Engineer: The target is a YafQ family toxin from a bacterial type II toxin-antitoxin system. Its surface mixes greasy side chains with charged ones, so how does a binder cover the first without stranding the second away from water?

The target sequence: MKKISRTNRFKKDYKLMMKRSKAIELLDKLIIKLFNEEKLEVKYKDHQLMGIYRDSRECHVEPDWLLIYRIENDELILERTGSHSDLFE

The starting nanobody: QVQLQESGGGLVQAGGSLRLSCTTSGRTSSLIGLSWFRQAPGEEREFVGAIAWSGRYTDYADSVKGRFTISRDNAKNTFYLQMNSLKTEDTAVYYCAAARGFLLEKAEDFDYWGQGTQVTVSS

Structure prediction before any mutation:
């Protein structure tokens, strides 16, 4: 891809994961894999979201640590990251 | 413990080019990215660009896109900022900075800083 972009909410989410002492290198490695269009292993459970979020995808950095992203015109757009509780409650 | 040292600053005419270096040493294994910042007199440090430690991703501030390029010297722990088509508003002290994440853009998020190198662009 040509570029990575981040929403303001993603930037806040990223800092929160660092404050929680999450292994942030795992998230960064996954982002680089997505940027380089590498085939993701099954453990990441990468899938399209439904409904109003159908332009977005979700994958799992860890079982309860999600990355929400979308791809538009060779641009990887990072939307959210965090636990299910952080993102959906 | 990480040490960063910038070099290559100087006086250059507008329209000219300059290449800065950032040499890294110490315990760099936990670092994921390196960023360049700059600070003009009386202003806050401004994000210039970033490179992932792997060298596989770069990002730039809009004010320098197409003019500046960040690269990494394989195996020598040196990062470069190639600055082309320099303008007088590029005059600043340039810093390299490192943290656990290459996606950070605010100076307050970085743990390690070099001492800075002066770039002066004259008309």
């Amino acid at each position: 891809m040509k570029k990575i972009s981040r929403t303001n909410r993603f930037k806040k989410d990223y800092k929160l994961m660092m404050k929680r002492s999450k292994a942030i290198e795992l998230l960064d490695k996954l982002i680089i894999k997505l940027f380089n269009e590498e085939k993701l292993e099954v453990k990441y459970k990468d899938h399209q979201l439904m409904g109003i979020y159908r332009d977005s995808r979700e994958c799992h950095v860890e079982p309860d640590w999600l990355l929400i992203y979308r791809i538009e015109n060779d641009e990887l757009i990072l939307e959210r990251t965090g636990s299910h509780s952080d993102l959906f409650e | 413990q990480v040490q960063l040292q910038e070099s290559g600053g100087g006086l250059v005419q507008a329209g000219g080019s300059l290449r800065l270096s950032c040499t890294t040493s110490g315990r760099t294994s936990s670092l994921i990215g390196l960023s360049w910042f700059r600070q003009a007199p009386g202003e806050e440090r401004e994000f210039v660009g970033a490179i992932a430690w792997s060298g596989r991703y770069t990002d730039y501030a809009d004010s320098v896109k197409g003019r500046f390029t960040i690269s990494r010297d394989n195996a020598k722990n040196t990062f470069y900022l190639q600055m082309n088509s320099l303008k007088t508003e590029d005059t600043a002290v340039y810093y390299c900075a490192a943290a656990r994440g290459f996606l950070l853009e605010k100076a307050e998020d970085f743990d390690y800083w070099g001492q800075g190198t002066q770039v002066t662009v004259s008309s």

Analyst: Each replacement shifts that balance. The structures and binding effects here, however plausible, are computed rather than measured. Numbering runs sequentially along each chain, not by an antibody scheme. The starting design has no reliable placement on the target, so its contacts are unknown.

Engineer: Begin with Gly101Lys in the binder's CDR3 loop. Is it likely to gain or lose affinity?

Analyst: It is predicted to lose affinity, so glycine stays. Lysine adds bulk and charge and restricts the backbone, but the placement remains too uncertain to show which matters.

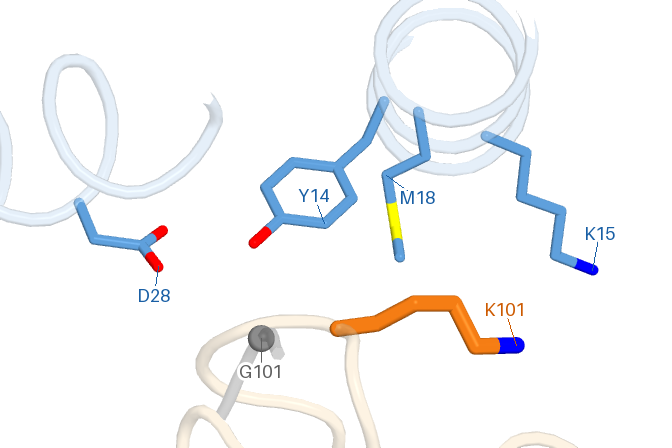
Gly101Lys with target Tyr14, Lys15, Met18 and Asp28; close-ups show the old side chain in gray, the new in orange and target residues in blue. Here and below, any dashes link polar atoms that lie close in one sampled model; the text goes by what most predictions agree on, which may be fewer bonds.

Engineer: Is Glu105Leu, also in CDR3, a better binder than the starting design?

Analyst: No, they are predicted to be on par, and glutamate stays. Removing this charge does not settle where the binder sits.

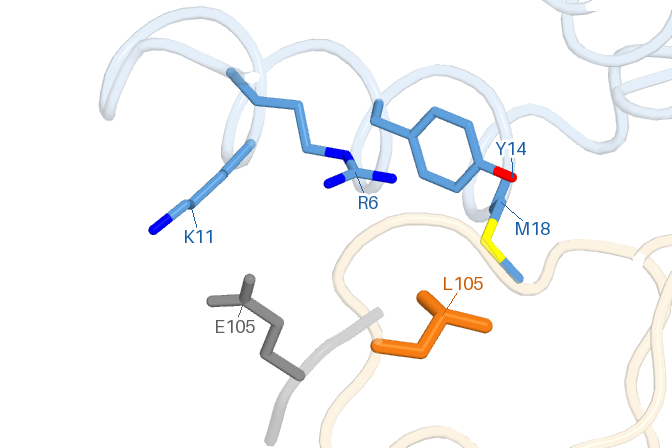
Glu105Leu with target Arg6, Lys11, Tyr14 and Met18.

Engineer: Is Tyr57Met/Leu103Glu, changing CDR2 and CDR3 together, predicted to be better?

Analyst: No, predicted worse, and both are dropped. A charge in place of leucine could be costly to bury, but neither replacement is isolated and there are no dependable contacts to consult.

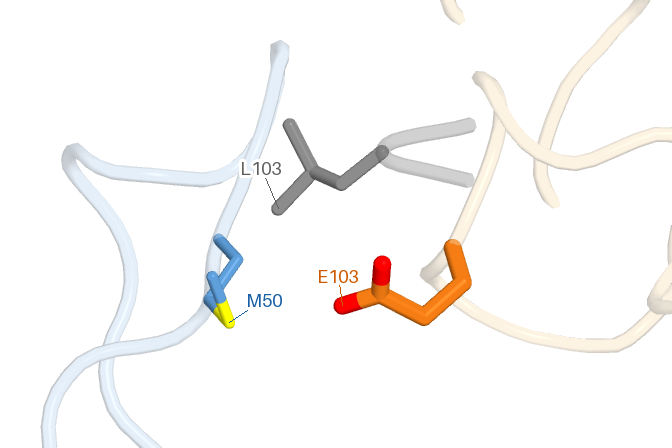
Leu103Glu with target Met50, the old binder laid onto the new pose.

Engineer: What's the verdict on Leu104Asp/Asp109Ser, both in CDR3?

Analyst: Unfavourable, with weaker predicted binding. The pair removes a hydrophobic side chain and relocates a negative charge. With the complex still unresolved, the cause stays open.

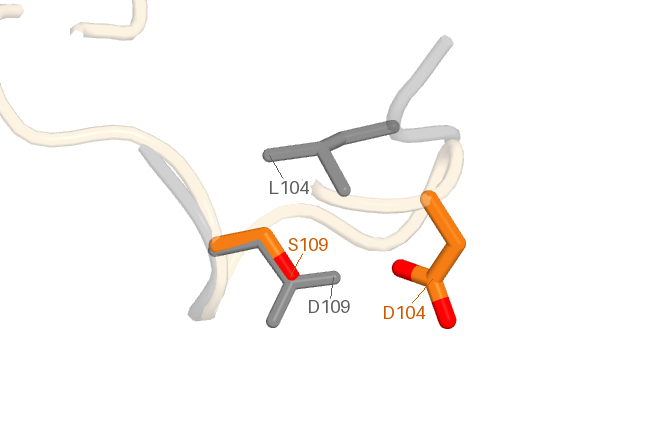
Leu104Asp/Asp109Ser, the old binder laid onto the new pose, with no target residue close enough to draw.

Engineer: Does Asp109Trp on its own damage the interface?

Analyst: Yes, binding is expected to suffer. Losing the acid or accommodating a large ring could be responsible, but no trustworthy arrangement emerges to distinguish them.

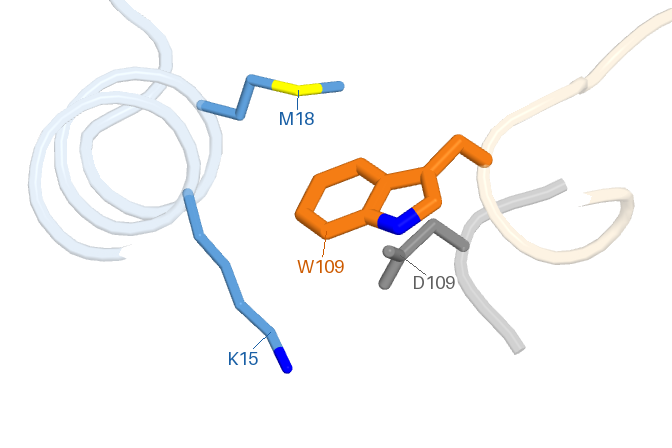
Asp109Trp with target Lys15 and Met18.

Engineer: Assess Gly101Ser. Does affinity rise or fall?

Analyst: It is predicted to fall, and the placement is still uncertain. Since small serine and long lysine both fare worse, this position may need glycine's flexibility or its lack of a side chain.

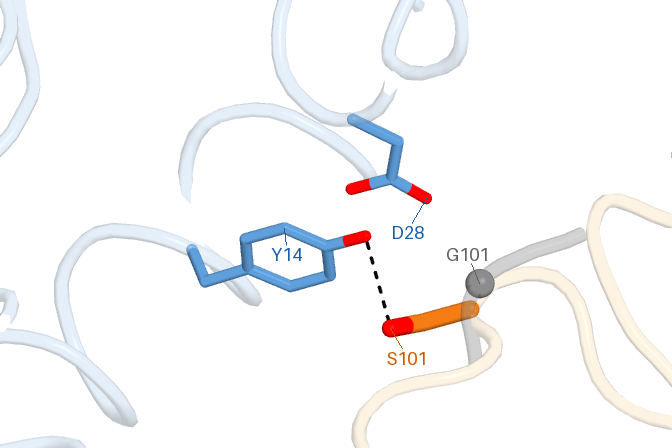
Gly101Ser with target Tyr14 and Asp28.

Engineer: Is the Glu105Tyr version a better binder?

Analyst: No, it is modelled as a poorer one, so the starting design stands. Leucine is tolerated here, which hints that the ring is more troublesome than the lost charge, though there are no reliable contacts to confirm it.

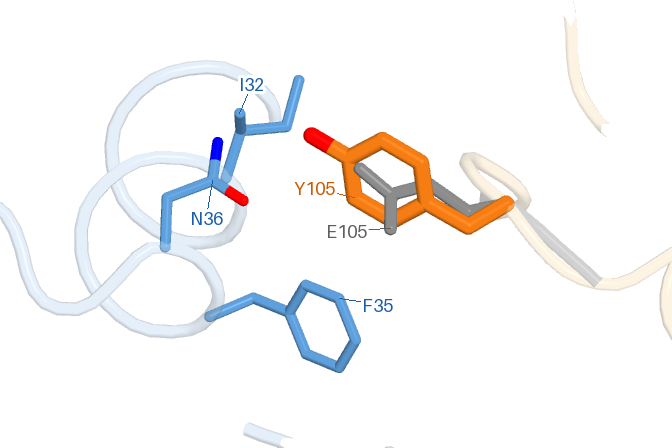
Glu105Tyr with target Ile32, Phe35 and Asn36, the old binder laid onto the new pose.

Engineer: Is Ile32Gln, in the binder's CDR1, predicted to be better?

Analyst: Yes, predicted better, and it becomes the best design so far. The binder now takes a well-defined position, with Gln32 resting against target Glu25. A polar amide plausibly suits that acidic neighbour better than isoleucine's hydrocarbon does.

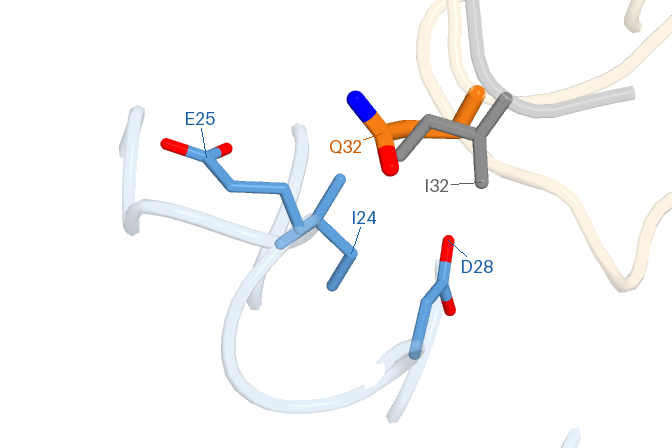
Ile32Gln with target Ile24, Glu25 and Asp28.

Engineer: What does binder Leu103 touch in that design, and what's the verdict on Leu103Met?

Analyst: Leucine lies against target Arg6, Phe10, Tyr14 and Ile31, with a backbone hydrogen bond to Arg6. The verdict is neutral: predicted binding is about the same, so leucine stays. Methionine adds a backbone bond to Tyr14 but gives up Phe10, while binder Arg56 loses contact with target Ile32. The gains and losses may cancel.

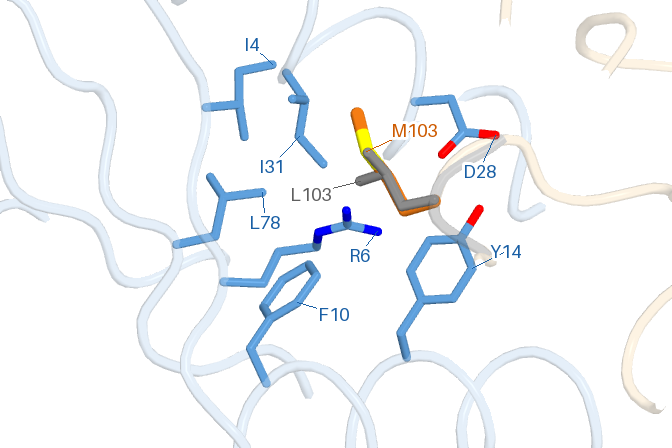
Leu103Met with target Arg6, Phe10, Tyr14, Ile31 and their neighbours.

Engineer: Does Tyr57Met/Leu103Phe damage the interface? Leu103 sits as you describe, and Tyr57 leans on target Ile4 and Phe35.

Analyst: No, it is expected to benefit binding, and both replacements are kept. Met57 retains tyrosine's partners and adds target Ile31. Phe103 contacts target Ile4, Arg6, Tyr14, Ile31 and Leu78, with backbone bonds to Arg6 and Tyr14.

Elsewhere, binder Gln32 reaches target Asp28 and binder Asp59 forms a salt bridge with Arg6, while binder Arg56 loses target Ile32 and its bridge to Glu38. Fuller coverage of the hydrophobic patch is a plausible reason, but this round cannot divide the credit.

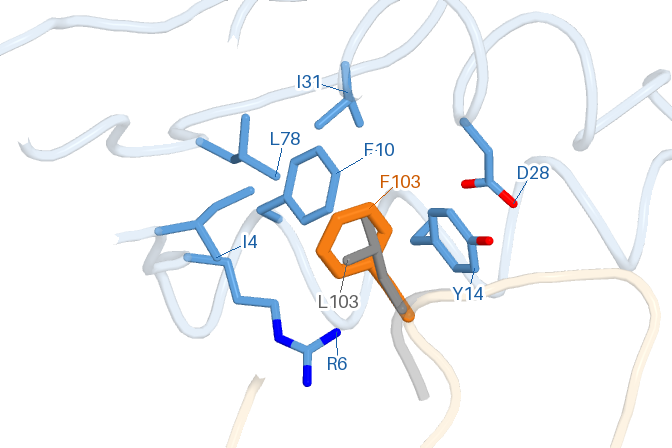
Leu103Phe with target Ile4, Arg6, Tyr14, Ile31, Leu78 and their neighbours.

Engineer: Binder Glu105 now forms salt bridges with target Arg6 and Lys11. In this design, is Glu105Leu likely to gain or lose affinity?

Analyst: It is predicted to lose a great deal, so glutamate stays. The variant no longer has a dependable placement, which suggests that this design relies on those bridges to anchor CDR3.

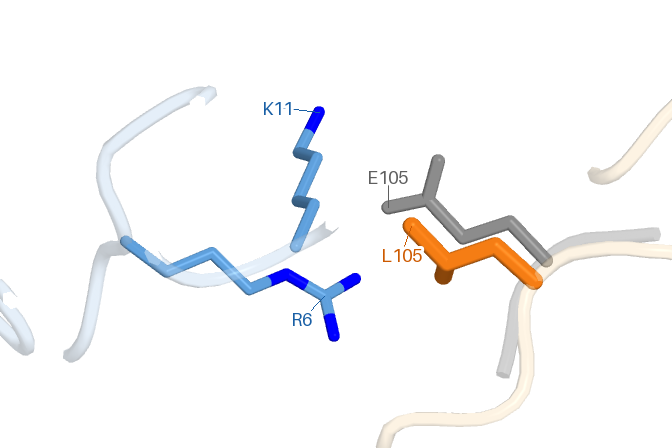
Glu105Leu with target Arg6 and Lys11, the variant laid onto the earlier design's pose.

Engineer: Next door, binder Lys106 only grazes target Lys15. Is Lys106Glu better than the best design so far?

Analyst: Yes, it is computed to be the better binder and is carried forward. Glu106 also just brushes Lys15, while binder Glu105 gains packing against target Lys11. Charges act at a distance, so turning repulsion into attraction probably helps even without close contact.

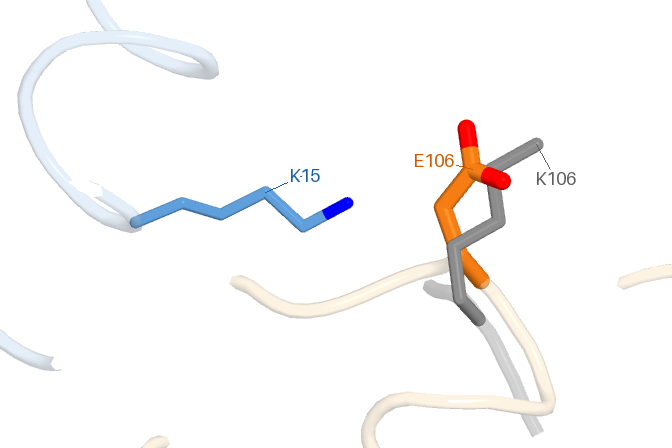
Lys106Glu with target Lys15.

Engineer: With Glu106 in place, Glu105 bridges to target Arg6 and Lys11 and lies against the latter. Is Glu105Leu predicted to be better here?

Analyst: Yes, predicted far better, and it is kept. Leu105 rests against Arg6, without either salt bridge. Binder Arg56 gains a backbone bond to target Asn36 and recovers its bridge to Glu38. Binder Phe103 gains backbone bonding to Arg6 but loses contact with target Phe10 and Leu78, and binder Gln32 leaves target Asp28.

The same replacement has thus been neutral, very harmful and very helpful in the predictions. Only Lys106Glu separates the latter two cases, so Glu106 may supply an alternative charge anchor, freeing position 105 to be hydrophobic.

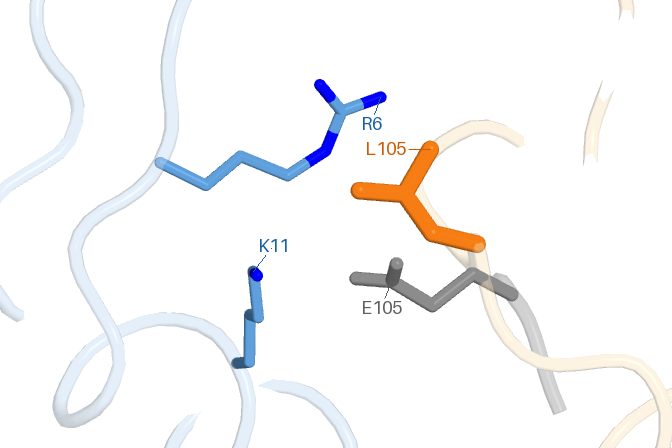
Glu105Leu with target Arg6 and Lys11.

Engineer: What's the verdict on Phe103Leu? Phenylalanine now touches target Ile4, Arg6, Tyr14, Asp28, Ile31 and Ile32, with backbone bonds to Arg6 and Tyr14.

Analyst: Unfavourable, with weaker predicted binding, so phenylalanine stays. Leucine keeps backbone bonds to both and picks up target Phe10, but loses Ile4, Asp28 and Ile32. This isolates a benefit of the ring, probably its broader reach across the patch.

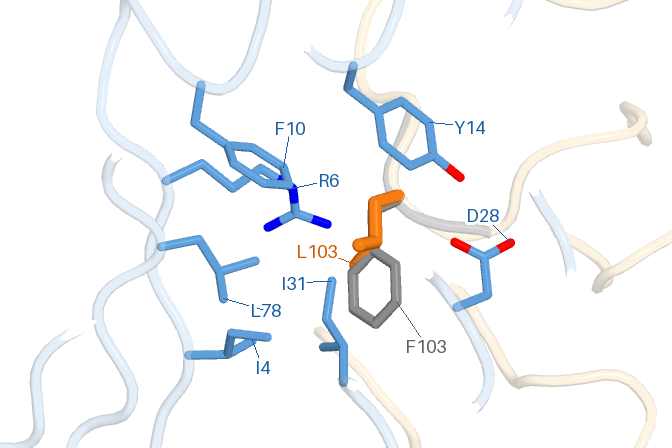
Phe103Leu with target Ile4, Arg6, Phe10, Tyr14, Asp28, Ile31 and Leu78.

Engineer: Binder Met57 sits against target Ile4, Ile32 and Phe35, and Glu106 now has a salt bridge to target Lys15. Does Met57Glu/Glu106Gln damage the interface?

Analyst: Yes, predicted binding suffers badly, and the pair is dropped. The binder loses its well-defined position. Putting a charge on a greasy patch and removing a salt bridge could each be costly, and their shares cannot be separated.

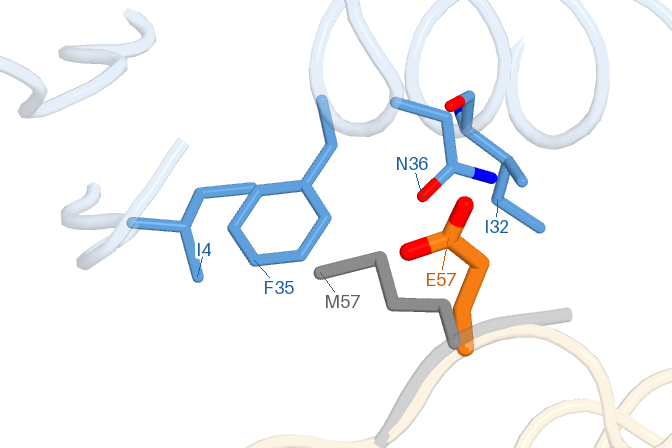
Met57Glu with target Ile4, Ile32, Phe35 and Asn36, the variant laid onto the earlier design's pose.

Engineer: Assess Gly101Lys/Phe102Met. Gly101 skims target Tyr14, Met18, Ile24 and Asp28, and Phe102 makes backbone bonds to Tyr14 and Asp28. Gain or loss?

Analyst: A large predicted loss of affinity, so neither is kept. No reliable complex remains. Lysine may crowd the spot where the loop approaches the target, consistent with the earlier replacements of Gly101, but Phe102Met could contribute too.

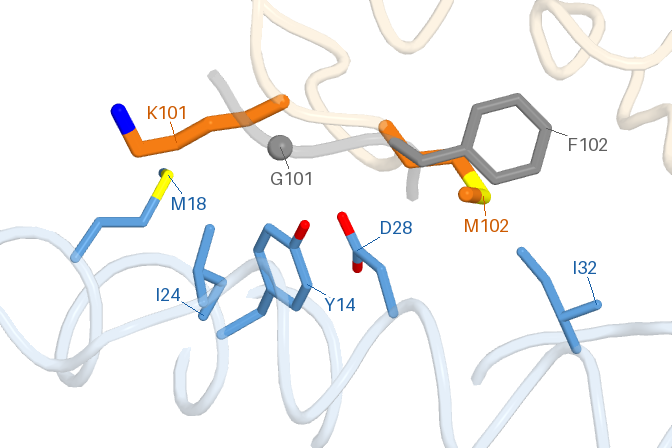
Gly101Lys/Phe102Met with target Tyr14, Met18, Ile24, Asp28 and Ile32.

Engineer: Met57 still touches target Ile4, Ile32 and Phe35. Is Met57Tyr a better binder than the best design so far?

Analyst: No, it is predicted to be far poorer, so methionine stays. Tyrosine touches the same residues, so the contacts do not explain the gap. Methionine's flexible chain may fit the surface better than a rigid ring with a polar hydroxyl.

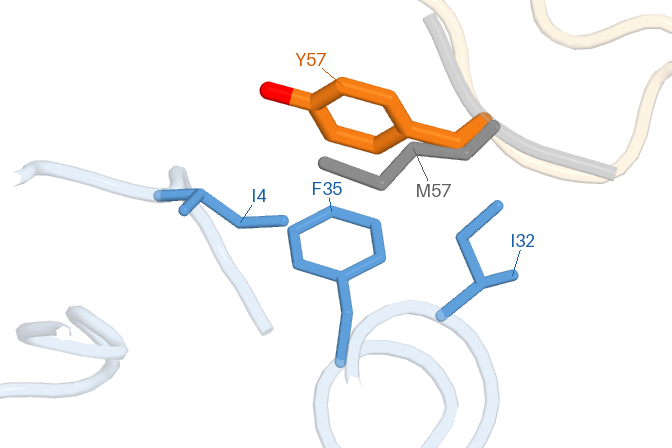
Met57Tyr with target Ile4, Ile32 and Phe35.

Engineer: Is Phe102Ile/Asp109Ser predicted to be better? Phe102 has its backbone bonds to target Tyr14 and Asp28, and Asp109 lies against target Lys15 in a salt bridge.

Analyst: No, predicted far worse, and both are dropped. The placement becomes uncertain again. Serine cannot form the bridge, and isoleucine, branched close to the backbone, might distort the loop's hydrogen bonds. Either or both could be responsible.

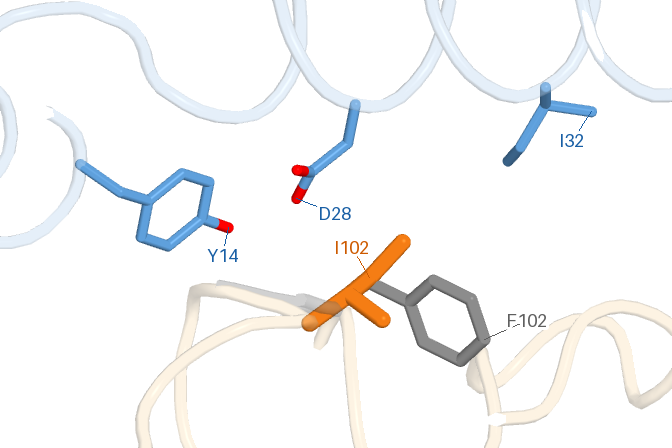
Phe102Ile with target Tyr14, Asp28 and Ile32.

Engineer: Which design comes out best overall?

Analyst: The one carrying Ile32Gln/Tyr57Met/Leu103Phe/Glu105Leu/Lys106Glu. It is predicted to bind far better than the start, with a confidently modelled interface.

Its sequence: QVQLQESGGGLVQAGGSLRLSCTTSGRTSSLQGLSWFRQAPGEEREFVGAIAWSGRMTDYADSVKGRFTISRDNAKNTFYLQMNSLKTEDTAVYYCAAARGFFLLEAEDFDYWGQGTQVTVSS

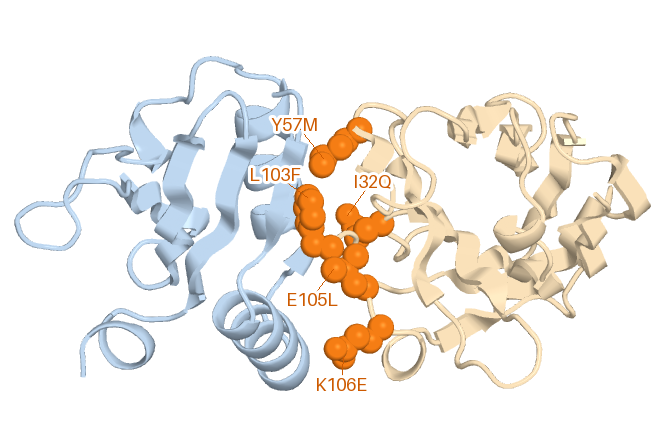
The whole final complex, target pale blue and binder pale orange, with side chains that differ from the start as orange spheres.

Engineer: So what does this target want from a binder?

Analyst: The predictions favour a hydrophobic centre with polar and charged partners around it. At the centre, they prefer flexible methionine at binder position 57, against target Ile4, Ile32 and Phe35, and aromatic phenylalanine at 103, spanning target Ile4, Tyr14, Ile31 and Ile32. Binder Leu104 covers target Tyr14 and Met18, while binder residues 102 and 103 make backbone bonds to target Arg6, Tyr14 and Asp28.

Around that, they favour polar Gln32 beside target Glu25 and acids at 106 and 109 facing target Lys15. Binder Asp59 and Arg56 pair with target Arg6 and Glu38 respectively, though neither is tested by replacement.

They disfavour replacing Gly101, restoring Tyr57 or Leu103, and, on the evidence of paired replacements only, putting acids at 57, 103 or 104 or changing Phe102. Leucine at 105 is favoured only once Glu106 is present, so a replacement is best judged together with its neighbours.